# Designing a minibinder against GlcG

The binding site on the bacterial protein GlcG mixes oily side chains with charged ones. A binder has to shield the former from water without leaving the latter buried and unpaired.

Target: MRAITLDEAVKIINETFAEAKRRNAYPLTAVLLDAGGRMKCAMKQDGASLLRFEVSYGKAYAALAMGRESRQVLQKAKDKPLFMQSFMELADGPMFLEGGGQLIRDNEGEVIGAIATTGDTNEVDDLCAIAGIRASGFKTDHDFSEADMRRLNIKRGKPIEDPEKAGKTHLKTV

Starting 64-residue binder: MRRRVSFRRMQFLNPLIWDRIDEVEEEKGESSDEDLRRVMEEIGREYNVEFIFEGNRIRIVERR

The two are predicted to dock like this:
């Protein structure tokens, strides 16, 4: 398993913020963890609140500890709260159960880290993270064929509802 | 005290537990705490780890 470099982490976060700007999203905080759950890089856009750092950390950690998007961890917690209570103990670290946490994979499907963003809706947070990963030359859980997903044990969640396709973006101010 | 599994071992084991519980739910329509315990015990035997149960708290440790 190779280590994600600082330059790669910064590029992923910069591309994530570029997508947020394109969408006119609320200001985001991004945290990127290496494959071992350790901080690699954290940045926030101007106007993002201080507490969003700890939230983003917990989302990225949840994805690494559970091997799935943090939105799927949230959904499992809603469906089976006692099951998830046990998994929070098994994770042995901070977990925040919200969408916005995404696994970063190399071309072979190996997890090399996770990024999480916080600042807008769960869907926008996830879409920005996914865009940043893709634009930087890496793969997400959404970027493998069904055959590769079975071979690699990748569990892709339902398609993320994109507010732009539904006409629900924030109004731009001048 | 027995040594907790590494982060990488935990990252490998947790999805397996989750997948096995999903399989139980597909077969039975639901899962119970007893199903979760059984799945963890099966995985513990397969991968040479032990799950330590202390009330609602669970730790994964390496077997000797």
């Amino acid at each position: 398993m190779r280590a994600i470099t600082l330059d790669e982490a910064v590029k992923i976060i910069n591309e994530t913020f570029a997508e947020a700007k394109r969408r006119n999203a609320y200001p985001l905080t991004a945290v990127l963890l290496d494959a071992g759950g350790r901080m690699k890089c954290a940045m926030k856009q101007d106007g993002a609140s201080l507490l969003r750092f700890e939230v983003s950390y917990g989302k990225a950690y949840a994805a690494l500890a559970m091997g799935r998007e943090s939105r799927q961890v949230l959904q499992k917690a809603k469906d089976k709260p006692l099951f998830m209570q046990s998994f929070m103990e098994l994770a042995d670290g901070p977990m925040f159960l919200e969408g916005g946490g995404q696994l970063i994979r190399d071309n072979e499907g190996e997890v090399i880290g996770a990024i999480a963003t916080t600042g807008d809706t769960n869907e926008v947070d996830d879409l920005c993270a996914i865009a940043g990963i893709r634009a930087s030359g890496f793969k997400t859980d959404h970027d493998f064929s069904e055959a590769d997903m079975r071979r690699l044990n990748i569990k892709r969640g339902k398609p993320i509802e994109d507010p732009e396709k539904a006409g629900k973006t924030h109004l731009k101010t001048v | 005290m027995r040594r907790r599994v590494s982060f990488r071992r935990m990252q490998f084991l947790n999805p397996l537990i989750w997948d096995r519980i999903d399989e139980v739910e597909e077969e039975k329509g639901e899962s119970s705490d007893e199903d979760l315990r059984r799945v963890m015990e099966e995985i513990g035997r397969e991968y040479n780890v032990e799950f330590i149960f202390e009330g609602n708290r669970i730790r994964i440790v390496e077997r000797r």

All structures and binding outcomes here are computed, not measured. Each variant is compared with its parent, the best design up to that point. Mutations always refer to the binder.

## The first helix and its surroundings

What's the verdict on S32T? Neutral: predicted binding is essentially unchanged. Neither serine nor threonine makes lasting contact with the target from this loop, so the parent stays.

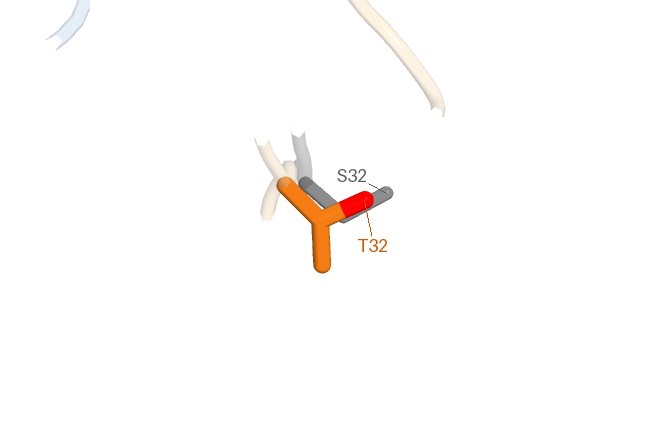
S32T, with no target residue close enough to draw; close-ups show the old side chain in gray, the new in orange and target residues in blue. These views use one predicted model apiece and draw its polar contacts as dashes; the text follows the consensus of the predictions, so the two can differ.

Do P15M, L36F and I60M together make the binder stickier? Yes, it is predicted to be stickier. In the first helix, P15 only grazes the target, whereas methionine rests against target G67 and K155. In the second helix, L36 meets only target F83, while phenylalanine also reaches S86, F87 and L90. On the second strand, M60 loosens isoleucine's contact with target L90.

Elsewhere, binder W18 gains target F83 and M84, while binder D19 loses its bonds to R68 and N153. Broader nonpolar contact may explain the gain, but no single mutation can be credited. All three carry forward.

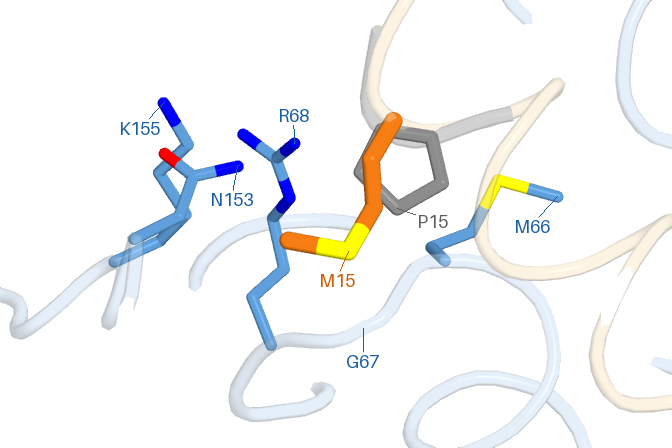
P15M beside target M66, G67, R68, N153 and K155.

Is it correct that N14L outperforms the parent? Correct; it is predicted to bind better. Asparagine, in the first helix, hydrogen-bonds to the backbone of target A65 and touches M66 and F87. Leucine gives up that bond, keeps both contacts and adds L90 and A91. These oily surroundings probably suit a hydrocarbon better than an amide. Binder S31 also gains hydrogen bonds to target K80. N14L is kept.

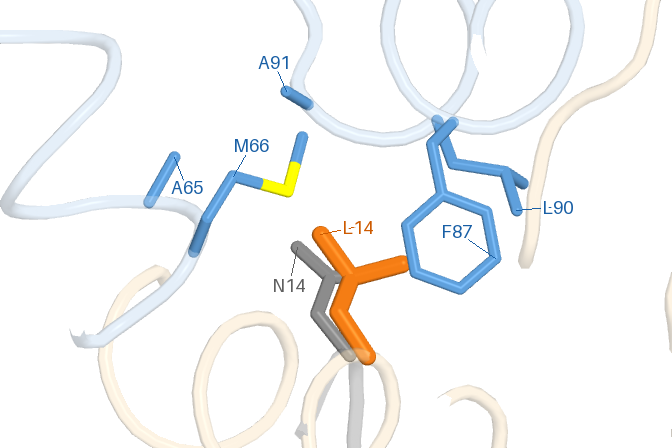
N14L among target A65, M66, F87, L90 and A91.

How does S32T fare in this new parent? Predicted binding is again about the same. The position still has no stable partner on the target, and serine remains.

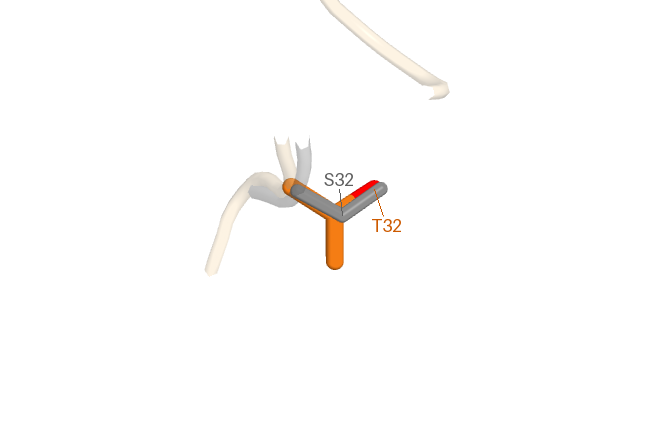
S32T in the updated parent, with no target residue near enough to draw.

## The second strand and second helix

Does R57Q make the binder stickier? No, it is modelled as about equally sticky. On the second strand, arginine forms a salt bridge with target E89, which glutamine only brushes. The charge pair seems to add little, perhaps because water competes for it. The parent is retained.

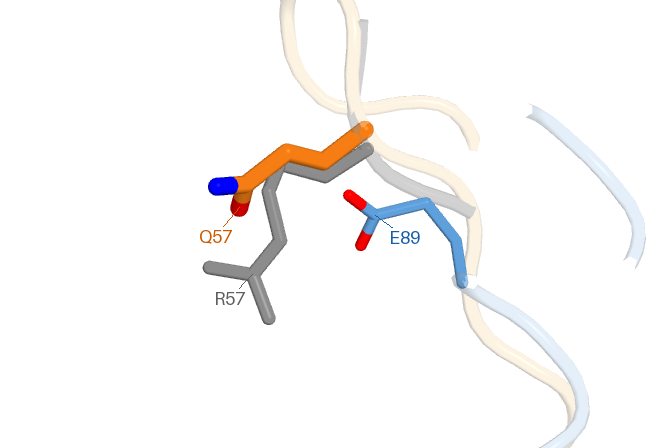
R57Q next to target E89.

Does I58Q outperform the parent? No, predicted performance is on par. Isoleucine lies against target S86 and L90; glutamine keeps only L90, and the neighbouring R57 loses its salt bridge to target E89. This strand position appears to tolerate a polar side chain, but the parent stays.

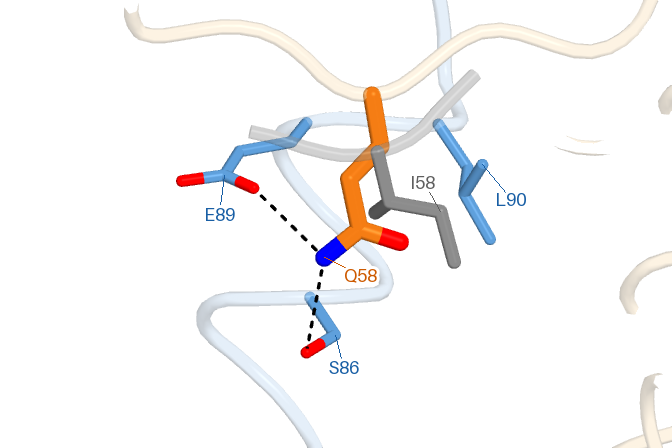
I58Q near target S86, E89 and L90.

What's the verdict on F36W? Unfavourable, with weaker predicted binding. Tryptophan meets the same target residues as phenylalanine: F83, S86 and F87. However, binder S31 loses its hydrogen bonds to target K80, suggesting that the larger ring shifts the nearby loop. F36 stays.

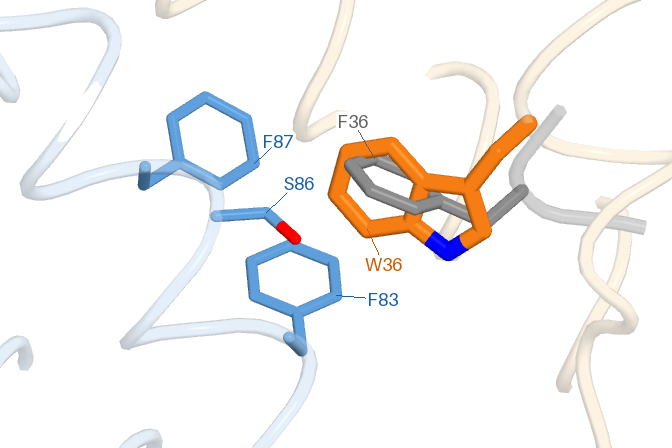
F36W against target F83, S86 and F87.

## The first helix and the loops

Do Q11R, W18Y and D33G together make the binder stickier? No, it is predicted to be far less sticky. In the parent's first helix, Q11 hydrogen-bonds to the backbone of target L64, and W18 spans target M66, R68, K76, F83, M84 and F87. D33, in the second helix, has no lasting contact. The variant cannot be placed reliably on the target, so its contacts are unknown and the cause cannot be singled out. It is dropped.

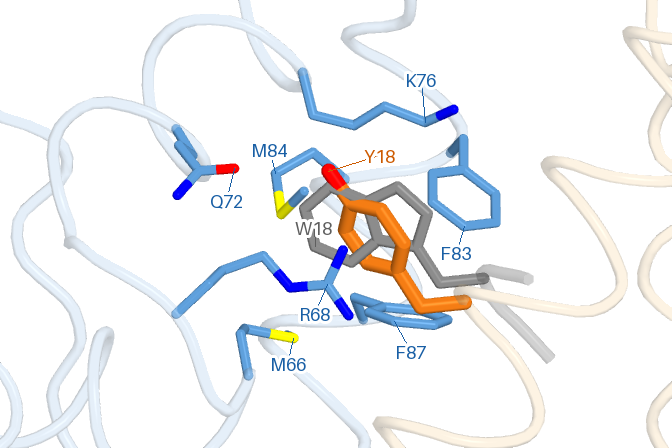
The W18Y site with target M66, R68, Q72, K76, F83, M84 and F87.

Does W18V alone outperform the parent? No, it underperforms by a wide predicted margin, again with no trustworthy bound structure. Tryptophan's broad ring covers both oily residues and the stems of target R68 and K76. Valine is probably much too small to fill that space, and W18 stays.

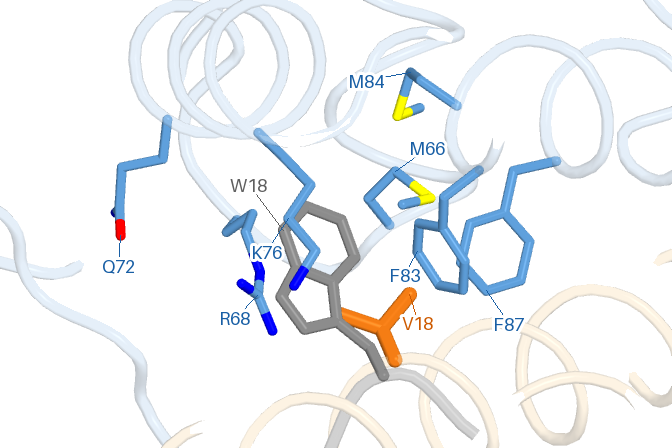
The W18V site with target M66, R68, Q72, K76, F83, M84 and F87.

What's the verdict on M1H? Neutral, with little change in predicted binding. Neither residue at the binder's tip engages the target consistently. A salt bridge from binder R8 to target E110 disappears at no evident cost, and the parent stands.

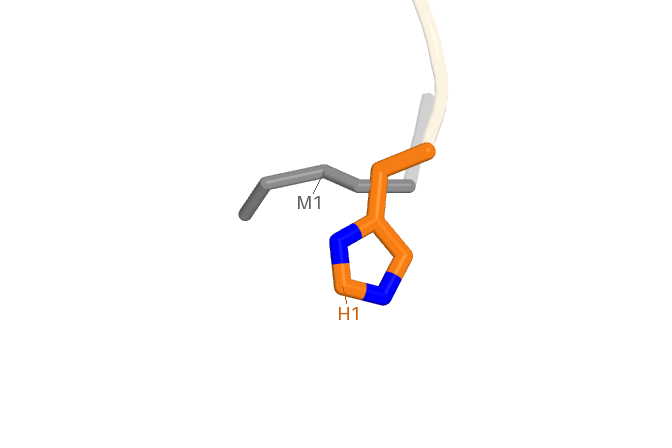
M1H, with no target residue within drawing distance.

Does I58Y make the binder stickier? No, it is expected to be about as sticky. Tyrosine keeps target L90 and trades S86 for E89, while binder R57 loses its salt bridge. The strand seems to have room for a ring without profiting from it, so the mutation is not kept.

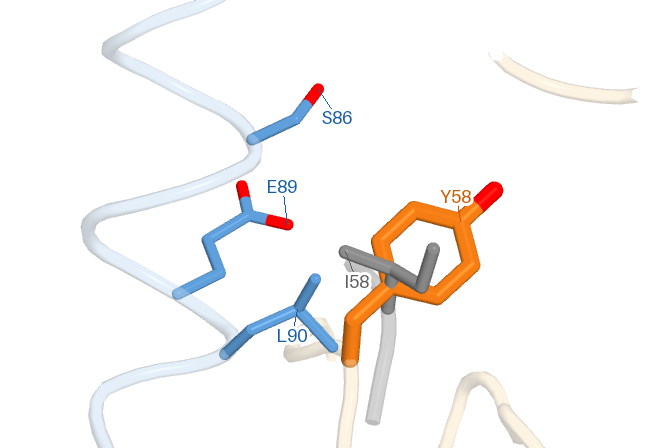
I58Y near target S86, E89 and L90.

Does the combination of R4H, W18Y and S31Q outperform the parent? No, predicted binding is far weaker, and no dependable complex emerges. The mutations alter two loop contacts, R4's salt bridge to target D92 and S31's hydrogen bonds to target K80, as well as W18's broad packing. Losing tryptophan is a plausible cause given W18V, but W18Y is never tested alone. The parent stays.

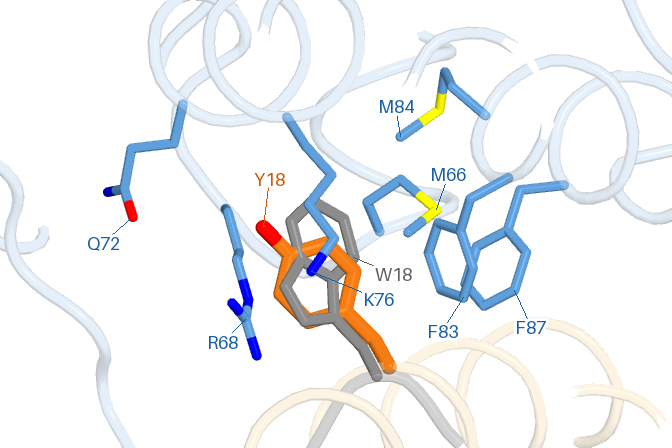
W18Y in this combination, with target M66, R68, Q72, K76, F83, M84 and F87.

## The rim around target K80 and F83

What's the verdict on D33M? Favourable: predicted binding improves. Aspartate has no stable partner here, whereas methionine reaches from the second helix to target L82 and F83. Binder S31 also settles against F83, though binder W18 loses that contact. A flexible, oily side chain probably covers surface that a carboxylate cannot comfortably approach. D33M joins the parent.

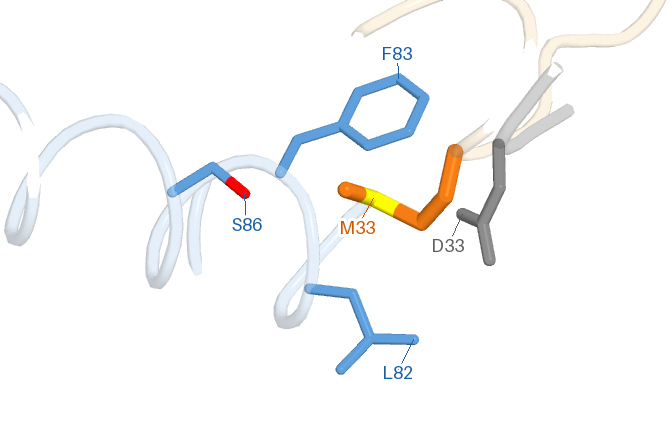
D33M beside target L82, F83 and S86.

Does E25W make the binder stickier? No, it is predicted to be less sticky. Glutamate, in the first helix, forms a salt bridge with target K80; tryptophan merely leans on that lysine. Binder S31 also loses its backbone hydrogen bond to K80 and its contact with F83. This lysine appears to prefer polar partners, and E25 stays.

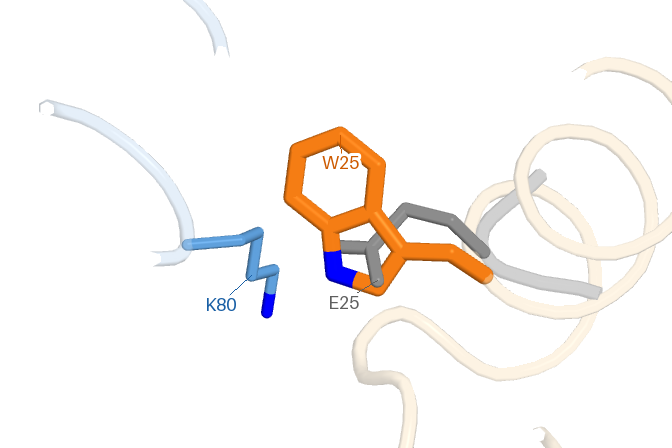
E25W next to target K80.

## The first helix and second strand

Does a variant with F7Y, L14M and R57N outperform the parent? No, its predicted binding is much weaker. In the first helix, F7 nestles against target G36, G37, Y61 and L64, but tyrosine retains only G36 and Y61. M14 keeps target M66 and L90 and exchanges A65 for F87 and A91. N57 loses arginine's hydrogen bond to the backbone of target A91 and just skims E89. This comparison cannot apportion the loss, and none of the three is kept.

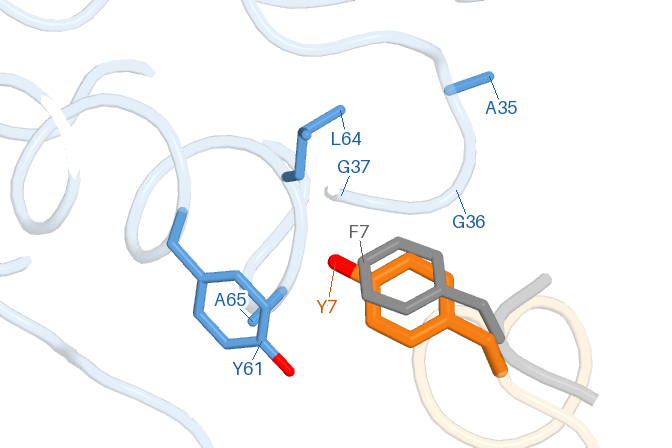
F7Y, from the triple variant, with target A35, G36, G37, Y61, L64 and A65.

What's the verdict on F7Y alone? Strongly unfavourable, with much weaker predicted binding. Contacts with target G37 and L64 vanish again, so this mutation could by itself account for the triple variant's decline. Tyrosine adds only a hydroxyl, which suggests a snug pocket with no room or hydrogen-bond partner for it. F7 stays.

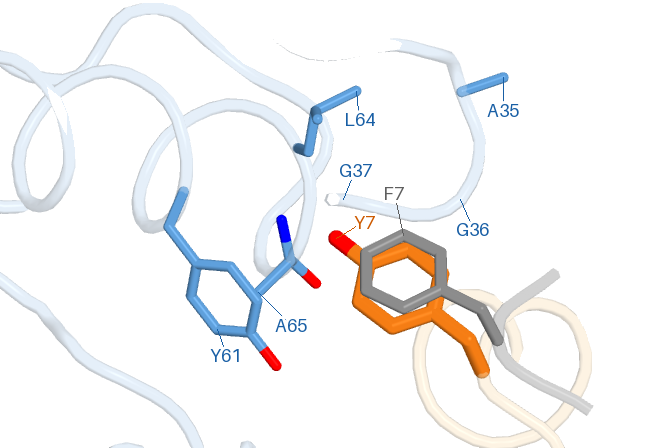
F7Y alone, with target A35, G36, G37, Y61, L64 and A65.

Does I58L make the binder stickier? Yes, stickier according to the prediction. Like isoleucine in this parent, leucine lies against target E89 and L90 and hydrogen-bonds to E89 through its backbone. Binder W18 gains target V73, while binder F36 loses L90. These small shifts do not clearly explain the gain. I58L is kept.

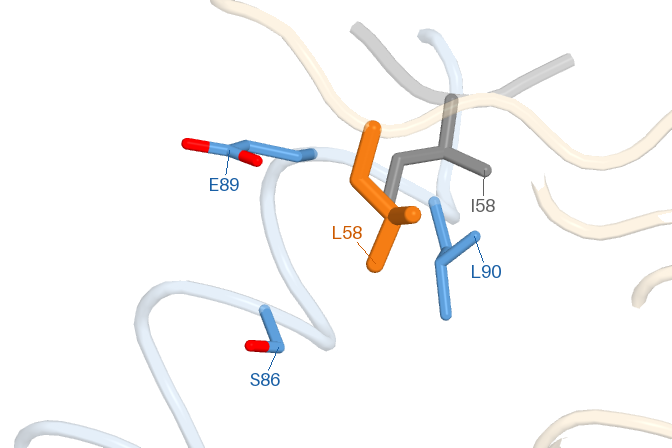
I58L near target S86, E89 and L90.

## The whole interface

The best design carries N14L, P15M, D33M, L36F, I58L and I60M. It is predicted to bind far better than the starting design, with a confidently modelled interface.

Final binder: MRRRVSFRRMQFLLMLIWDRIDEVEEEKGESSMEDFRRVMEEIGREYNVEFIFEGNRLRMVERR

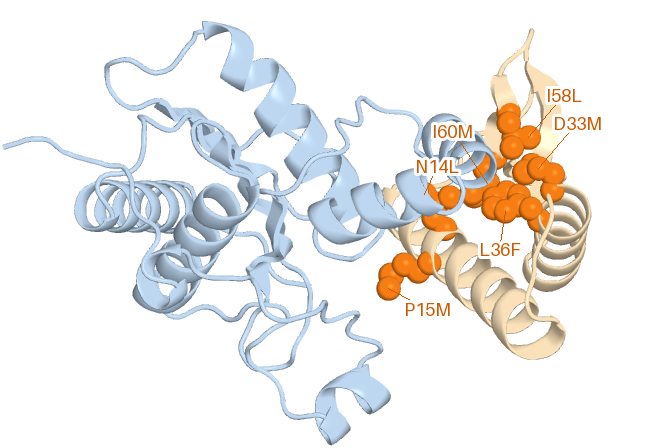
The final complex, with the target pale blue, the binder pale orange and side chains that differ from the start as orange spheres.

The predictions favour two aromatic anchors on the binder's first helix: phenylalanine at 7, against target G36, G37, Y61 and L64, and tryptophan at 18, among M66, R68, K76, M84 and F87. They also favour nonpolar cover for the target's stretch from L82 to A91, supplied by leucine at 14, methionine at 33, phenylalanine at 36 and leucine at 58. The methionines at 15 and 60 are untested individually.

At the rim, the models favour keeping binder E25 and S31 as polar partners for target K80, while the mutations tried alone at 1, 32 and 57 matter little. The changes to avoid are a hydroxyl on the ring at 7, a small side chain at 18, and tryptophan at 25 or 36.